Designing a nanobody against an archaeal uracil-DNA glycosylase

The target is a type-4 uracil-DNA glycosylase from a Candidatus Bathyarchaeota archaeon, a member of an enzyme family that removes uracil from DNA.

Target sequence: MTEKLTKFKELNREIRGCRKCRLWLTRTHALPGEGNTSSKLILIAQAPGYTEDREGKMFIGPSGKKLDELFARVHIDREEIFMTNILRCMLPNYRRPRQDEINACTPYLDKEIELIHPKIIGTLGFVSARYIFKKYGIESELKFPYVCGKIFTVKDKKIIPLRHPAALLYNDSLQKEMIKNYGKLRKLLDSV

The binder is a nanobody of 125 residues, starting from this sequence: QVQLVETGGGLVQAGGSLRLSCAASGRSIRNYVMAWFRQAPGTEREFVALISVGGETKYADSVKGRFVISRDNDKNMAYLQMNSLKSEDTAIYYCGALNLIDTDKYTESDVYNYWGQGTQVTVSS

Folding the sequences together gives this model.
Amino acid sequence: MTEKLTKFKELNREIRGCRKCRLWLTRTHALPGEGNTSSKLILIAQAPGYTEDREGKMFIGPSGKKLDELFARVHIDREEIFMTNILRCMLPNYRRPRQDEINACTPYLDKEIELIHPKIIGTLGFVSARYIFKKYGIESELKFPYVCGKIFTVKDKKIIPLRHPAALLYNDSLQKEMIKNYGKLRKLLDSV
Amino acid sequence: QVQLVETGGGLVQAGGSLRLSCAASGRSIRNYVMAWFRQAPGTEREFVALISVGGETKYADSVKGRFVISRDNDKNMAYLQMNSLKSEDTAIYYCGALNLIDTDKYTESDVYNYWGQGTQVTVSS
Repeated sequence: MTEKLTKFKELNREIRGCRKCRLWLTRTHALPGEGNTSSKLILIAQAPGYTEDREGKMFIGPSGKKLDELFARVHIDREEIFMTNILRCMLPNYRRPRQDEINACTPYLDKEIELIHPKIIGTLGFVSARYIFKKYGIESELKFPYVCGKIFTVKDKKIIPLRHPAALLYNDSLQKEMIKNYGKLRKLLDSV
Repeated sequence: QVQLVETGGGLVQAGGSLRLSCAASGRSIRNYVMAWFRQAPGTEREFVALISVGGETKYADSVKGRFVISRDNDKNMAYLQMNSLKSEDTAIYYCGALNLIDTDKYTESDVYNYWGQGTQVTVSS
């Protein structure tokens, strides 16, 4: 417990000062993952948005509000889970991440996963799903969004790709589907 | 389009100080990396300093500890405070702005999108 908290403190210090890719030039804050470091569930999204970058806190912008609405509907509390990103720094002008940015930053995610040792990994959006499928050797063509809500079992872990909550900013008709699929997170949490 | 105009250059004795200003117009510099480069006759433009969107800085080794770059996004200005000037600091100083960060070569002049006309700094012994 004390050793784990010390390792997280050191990891977060490395993240906050990181200049391993070009994104430090346009960020305000590099954001470590947040939440319960003993969680059975890690949720992994793509990158901080403008609000998160400015304020230094995860999932507080428009997408974060949609995530909170989904959590309320499926009875998930942020405080029981750990939330993180593929990239710790905002992508300027909402551009897609470059592979070298992903390669430079995902060692931090790997350390978070090692320290938490979760039973369940949920991915929010295509970029995080692609990385996690590769990391765990899931041999499946990633047909996003058709894979969303499917549960993959790899050894002692359950992996569930999900639509990013930002999808609800654009298309309200997805709400019923997304509540159903996020509800599978609740069921997985209850079963472990 | 961003237009950049440098001011504050001039003649100064070795050991002295100057403050360069870079006034931007057309668009806010809030989302730009701002940088200073310099060029002595017969040489290529060389990196001096940059300041990131978030206010973090990087300096060429030759000026580290003597020069301070800063920005004021509300006034649309970038600045270069130059202290302990040496004769080798004599050059035309250019303010540059970089909007698209798809490169790790941000200390190379050819990746910058916009430039000012330059201001002469002459350091006499």

The site spans a stretch of loop and helix from the target's Arg19 to Thr28, where Trp24 and Leu25 sit among several arginines, and a second patch around Arg95, Arg98 and Asp100. The nanobody meets it mainly with its CDR2 and CDR3 loops. Numbering runs sequentially along each chain and follows no antibody scheme.

Every structure and binding outcome here is a computer prediction, not a measurement. Each trial mutates the best design so far, called the baseline, and is compared with it.

Trial 1. Put simply, p.Ser52Tyr + p.Val53Ala + p.Ile101Pro + p.Tyr106Trp is predicted to make the binder stick far less tightly. In the baseline, all four positions touch the target's Leu25, with Ser52 and Tyr106 also meeting Trp24, and Val53 and Ile101 meeting Thr26. The variant has no reliable docked structure. Reshaping so much of one surface may spoil the fit, but no single mutation can be blamed.

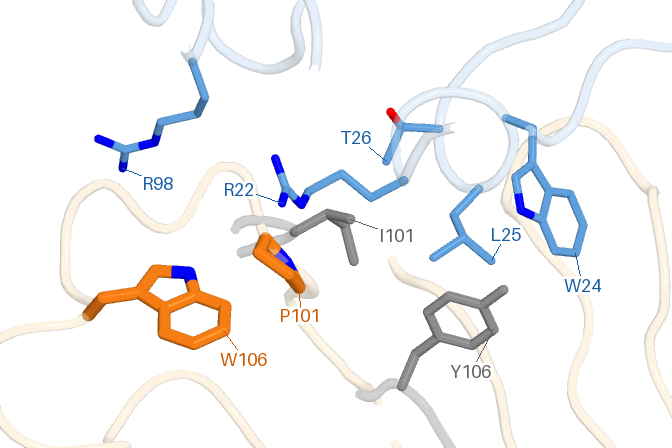
The mutations p.Ile101Pro + p.Tyr106Trp overlaid on the baseline pose near the target's Trp24, Leu25 and Thr26, with old side chains gray, new ones orange and target residues blue. Dashes in these pictures mark polar contacts in a single prediction; some don't hold up in repeat predictions, and the text doesn't count them.

Trial 2. After p.Ile101Val, predicted affinity is higher. This CDR3 position rests against the target's Leu25 and Thr26 both before and after, so the contacts alone do not explain the gain. Valine keeps the branched hydrophobic shape with one carbon fewer, and may simply fit more comfortably. It joins the baseline.

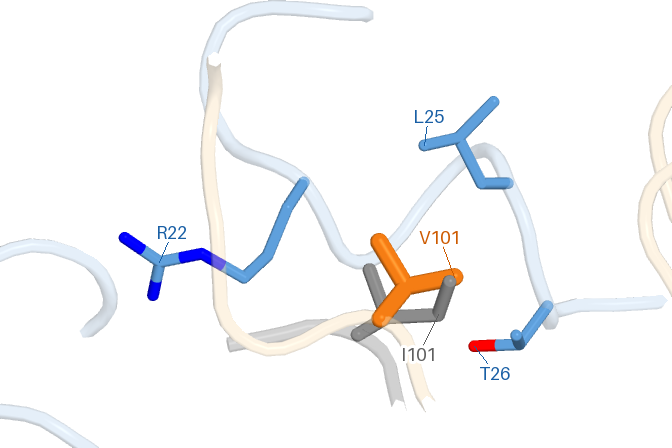
The mutation p.Ile101Val beside the target's Arg22, Leu25 and Thr26.

Trial 3. Compared with the baseline, p.Thr57Ser + p.Asp102Trp + p.Asp104Lys + p.Tyr106Met is predicted to reduce affinity sharply. The binder's Asp102 forms salt bridges with the target's Arg95 and Arg98, and its Asp104 with Arg22. Thr57 hydrogen-bonds to Arg19 through its backbone, and Tyr106 lies against Trp24 and Leu25. The variant cannot be placed with confidence. Removing both acids, adding a positive charge near Arg22 and losing the aromatic ring could each contribute.

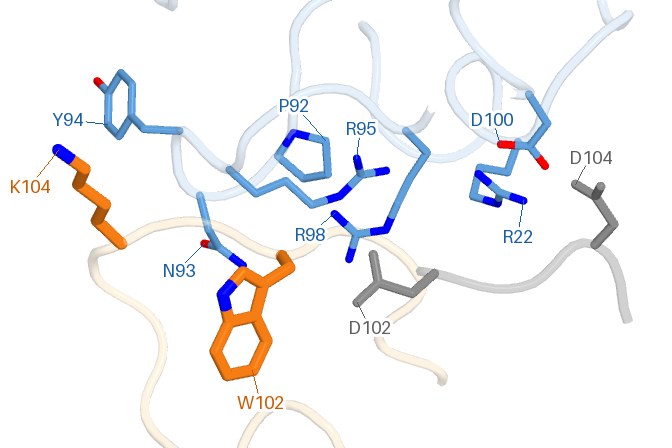
The mutations p.Asp102Trp + p.Asp104Lys overlaid on the baseline pose near the target's Arg22, Arg95, Arg98 and Asp100.

Trial 4. As a result of p.Leu50Ile + p.Ser52Thr + p.Val53Ala + p.Tyr106Phe, computed affinity decreases steeply. These are chemically modest swaps, yet the binding mode becomes uncertain. All four original residues touch the target's Leu25, and all but Val53 touch Trp24. This surface seems to need a particular shape, which similar chemistry does not guarantee.

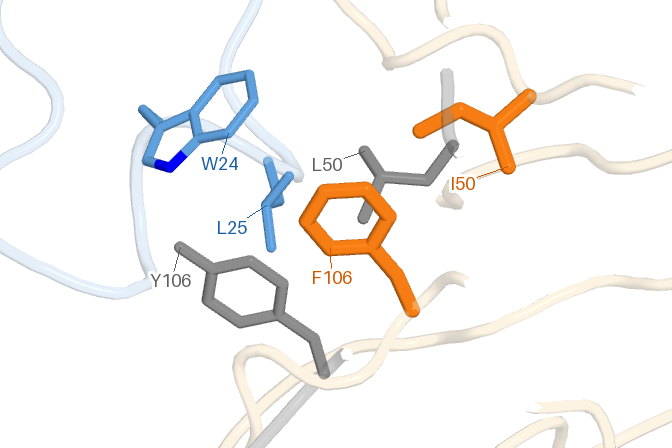
The mutations p.Leu50Ile + p.Tyr106Phe beside the target's Trp24 and Leu25.

Trial 5. If the binder takes on p.Leu50Tyr + p.Ser52Lys + p.Gly54Val + p.Asp104Gly, its predicted engagement with the target is severely impaired. Larger side chains replace Leu50 and Ser52, which lie against the target's Trp24 and Leu25, and Gly54, which grazes Arg27 and Thr28. Glycine at 104 also removes the acid that pairs with Arg22. No dependable pose emerges, so crowding in CDR2 is only a plausible cause.

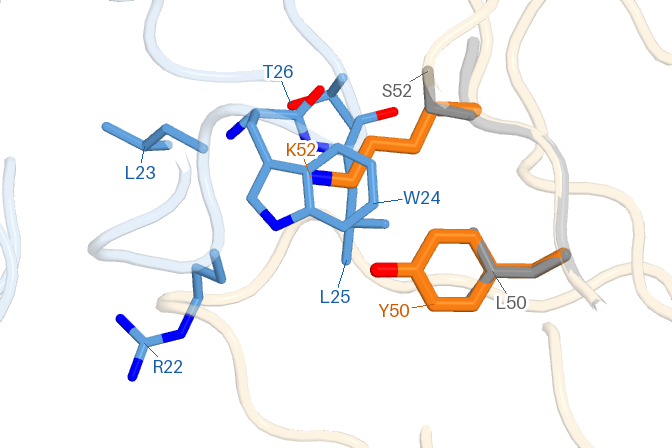
The mutations p.Leu50Tyr + p.Ser52Lys overlaid on the baseline pose around the target's Trp24 and Leu25.

Trial 6. Put simply, p.Asp104Asn + p.Asn113Glu makes the binder stick more tightly in the model. The binder's Asp104 has a salt bridge to the target's Arg22, but also sits near the like-charged Asp100. Neutral Asn104 avoids that repulsion and hydrogen-bonds to the backbone of Arg22, while the binder's Tyr106 gains a hydrogen bond to Trp24. Position 113 has no lasting contact either way, which points to Asn104 without isolating it. Both mutations are carried forward.

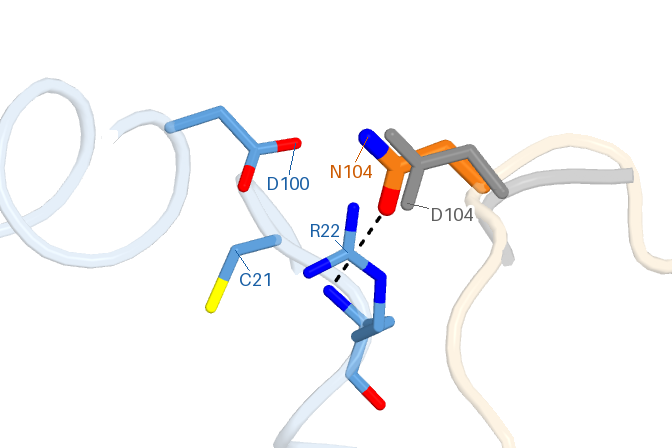
The mutation p.Asp104Asn beside the target's Cys21, Arg22 and Asp100.

Trial 7. After p.Leu100Asn + p.Asp102Thr + p.Asp110Ser + p.Tyr112Trp, modelled affinity is higher. The binder's Asp102 pairs with the target's Arg98 but lies close to Glu101. Thr102 sheds the charge, rests against Arg98 and hydrogen-bonds to Arg22 through its backbone. Position 100 loses a faint contact with the target's Asn93, while 110 and 112 stay clear of the target. Elsewhere, the binder's Asn99 gains a hydrogen bond to Asn93, Val101 gains a backbone bond to Arg95 but leaves Leu25, and Asn104 reaches Cys21. Relief of repulsion may help again, though the four mutations share the credit and all enter the baseline.

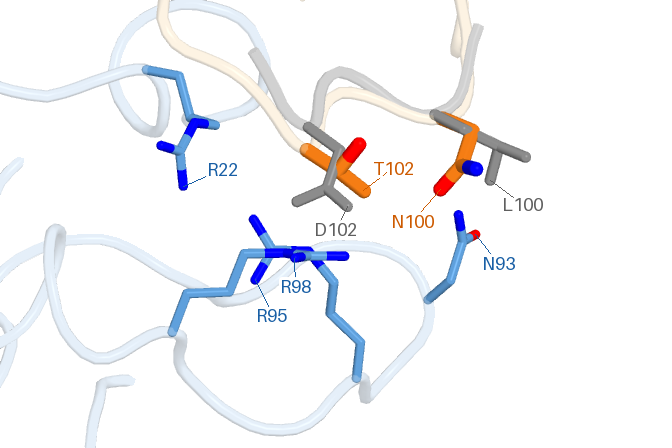
The mutations p.Leu100Asn + p.Asp102Thr near the target's Arg22, Asn93, Arg95 and Arg98.

Trial 8. Against the baseline, p.Gly55Asn + p.Asn99Leu is predicted to reduce affinity greatly. Gly55 in CDR2 makes no persistent target contact, while Asn99 in CDR3 hydrogen-bonds to the target's Asn93, something a leucine side chain cannot do. The model finds no convincing placement for the variant, so it is unclear whether that bond or a change in loop shape is responsible.

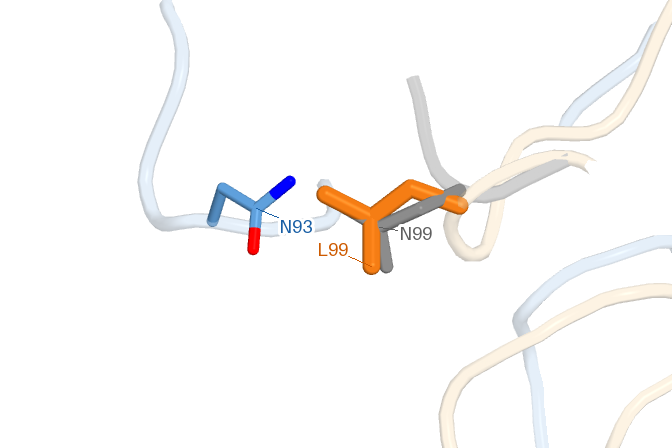
The mutation p.Asn99Leu overlaid on the baseline pose near the target's Asn93.

Trial 9. As a result of p.Leu50Tyr, predicted affinity decreases drastically. The binder's Leu50 nestles against the target's Trp24 and Leu25, and with tyrosine there the complex has no trustworthy pose. The larger, rigid ring probably does not fit. Since this mutation stands alone, it could also be enough to account for trial 5.

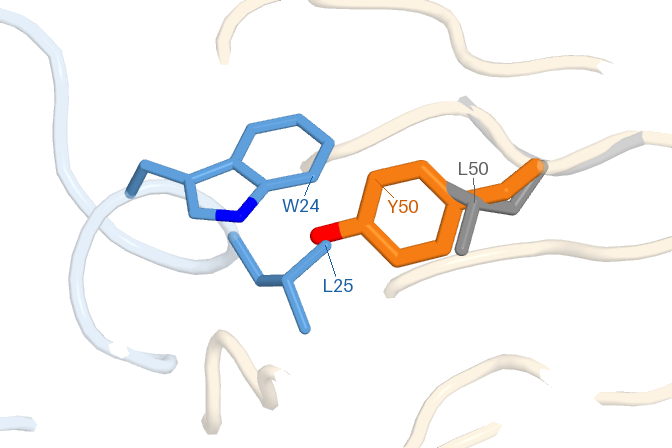
The mutation p.Leu50Tyr overlaid on the baseline pose beside the target's Trp24 and Leu25.

Trial 10. If the binder takes on p.Gly55Asn + p.Lys58Leu + p.Asn99Leu + p.Glu108Arg, its predicted engagement is enhanced. Leu58 keeps the contact that Lys58 makes with the target's Trp24, offering a hydrophobic side chain and removing a positive charge from beside an arginine-rich surface. Positions 55 and 108 have no regular contact before or after. The bond from position 99 to the target's Asn93 disappears, as do backbone bonds from the binder's Val101 to Arg95 and Thr103 to Arg22. Both mutations from trial 8 are present, so adding Leu58 and Arg108 reverses their outcome. Leu58 is the likelier cause, but it is never tested alone. All four are kept.

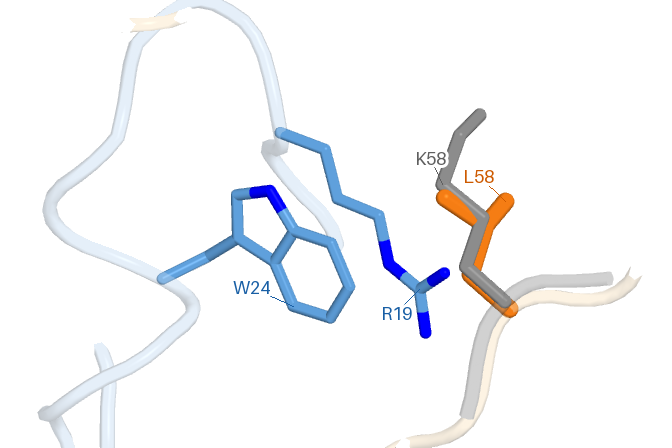
The mutation p.Lys58Leu beside the target's Arg19 and Trp24.

Trial 11. Put simply, p.Glu56Arg + p.Thr103Asn is expected to make the binder stick less tightly. Glu56 in CDR2 forms salt bridges with the target's Arg19 and Arg27. Arg56 still touches Trp24 and adds a hydrogen bond to the backbone of Thr28, but loses those bridges and puts a like charge near Arg27. In CDR3, Asn103 turns a slight contact with Arg22 into a backbone hydrogen bond, Val101 regains its bond to Arg95, and Asn104 leaves Cys21. The charge reversal probably outweighs the new bonds, and the baseline stands.

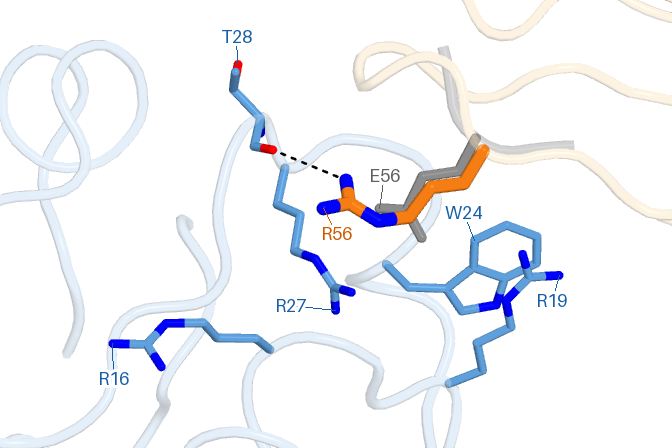
The mutation p.Glu56Arg among the target's Arg19, Trp24, Arg27 and Thr28.

Trial 12. After p.Asn31Ala + p.Ser52Arg + p.Asn104Ser + p.Tyr106Phe, computed affinity is much lower. Asn31 in CDR1 has no consistent target contact, but the other three do. Arginine brings bulk and charge to the place where Ser52 meets the target's Trp24 and Leu25. Serine may be too short to reproduce Asn104's hydrogen bonds with Arg22, and phenylalanine lacks the hydroxyl with which Tyr106 can bond to Trp24. With the pose uncertain, these remain possibilities.

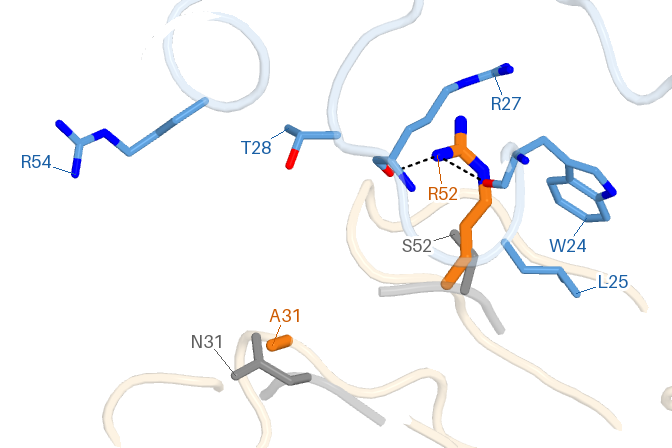
The mutations p.Asn31Ala + p.Ser52Arg with the target's Trp24, Leu25, Arg27 and Thr28.

Trial 13. Relative to the baseline, p.Ser52Trp + p.Val53Leu + p.Thr102Gln + p.Thr103Glu is predicted to reduce affinity heavily. Thr102 lies against the target's Arg98, and Thr103 only brushes Arg22. In CDR2, Ser52 sits against Trp24 and Leu25, and Val53 hydrogen-bonds to Leu25, backbone to backbone. The variant does not dock reliably. Enlarging both CDR2 residues may push those backbones apart, though the CDR3 mutations could matter too.

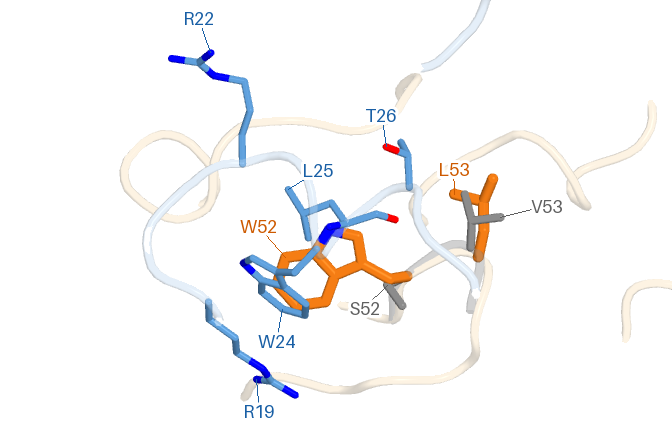
The mutations p.Ser52Trp + p.Val53Leu overlaid on the baseline pose near the target's Trp24, Leu25 and Thr26.

Trial 14. As a result of p.Arg30Phe + p.Ser52Met + p.Val53Leu + p.Val101Ile, modelled affinity decreases by a wide margin, and the pose is again unresolved. Arg30 in CDR1 has no stable target contact. Val101 now touches the target's Arg22 and Leu25, and restoring isoleucine undoes trial 2. The starting design docks with isoleucine there, however, so suspicion falls more on the larger residues at 52 and 53, which face Trp24, Leu25 and Thr26.

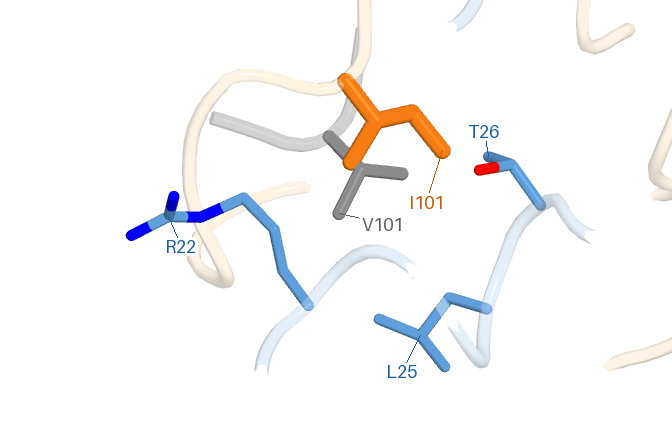
The mutation p.Val101Ile beside the target's Arg22, Leu25 and Thr26.

Trial 15. If the binder takes on p.Leu50Gly + p.Tyr106Glu, its predicted engagement is badly impaired. Leu50 and Tyr106 both cover the target's Trp24 and Leu25, and Tyr106 also hydrogen-bonds to Trp24. Glycine removes one side chain, while glutamate replaces the other with a charge. No credible complex results, probably because this hydrophobic patch loses much of its matching surface.

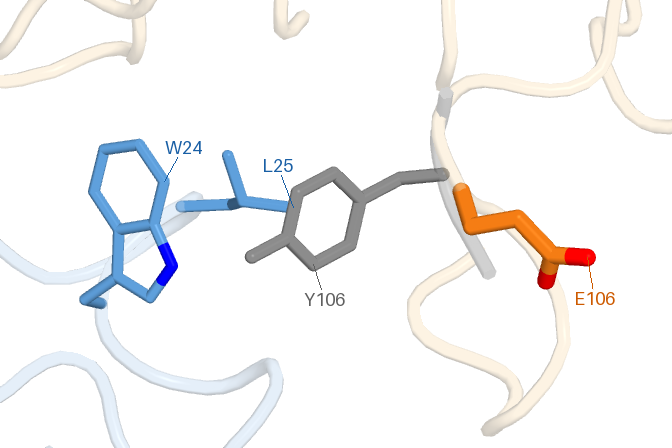
The mutations p.Leu50Gly + p.Tyr106Glu overlaid on the baseline pose beside the target's Trp24 and Leu25.

The best design overall comes from trial 10 and carries the mutations of trials 2, 6, 7 and 10. It is predicted to bind far better than the starting nanobody, with a confidently modelled interface.

Final sequence: QVQLVETGGGLVQAGGSLRLSCAASGRSIRNYVMAWFRQAPGTEREFVALISVGNETLYADSVKGRFVISRDNDKNMAYLQMNSLKSEDTAIYYCGALLNVTTNKYTRSSVWEYWGQGTQVTVSS

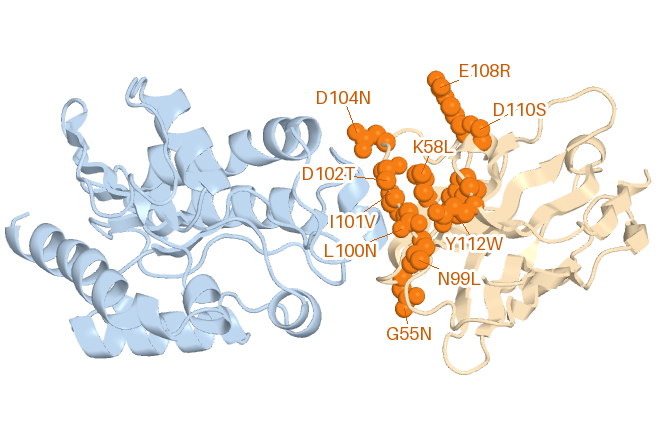
The whole final complex, with the target pale blue, the binder pale orange and side chains that differ from the start shown as orange spheres.

The predictions favor a binder that fits closely around the target's Trp24 and Leu25. That means hydrophobic Val33, Leu50, Leu58 and Val101, a small Ser52, and Tyr106 for both its ring and its hydrogen bond. Val53, Gly54 and Thr57 hold the same stretch through backbone hydrogen bonds to the target's Leu25, Arg27 and Arg19. Every variant that alters binder position 50, 52, 53 or 106 fares far worse, although only p.Leu50Tyr is tested alone.

Charge preferences depend on the neighborhood. The predictions favor an acid at binder position 56, by the target's Arg19 and Arg27. At 102 and 104 they favor neutral, polar threonine and asparagine, probably because the target's Arg98 and Arg22 have acidic neighbors of their own. They argue against added bulk at 50 and 52, a positive charge at 56, and stripping away the side chains that cover Trp24 and Leu25.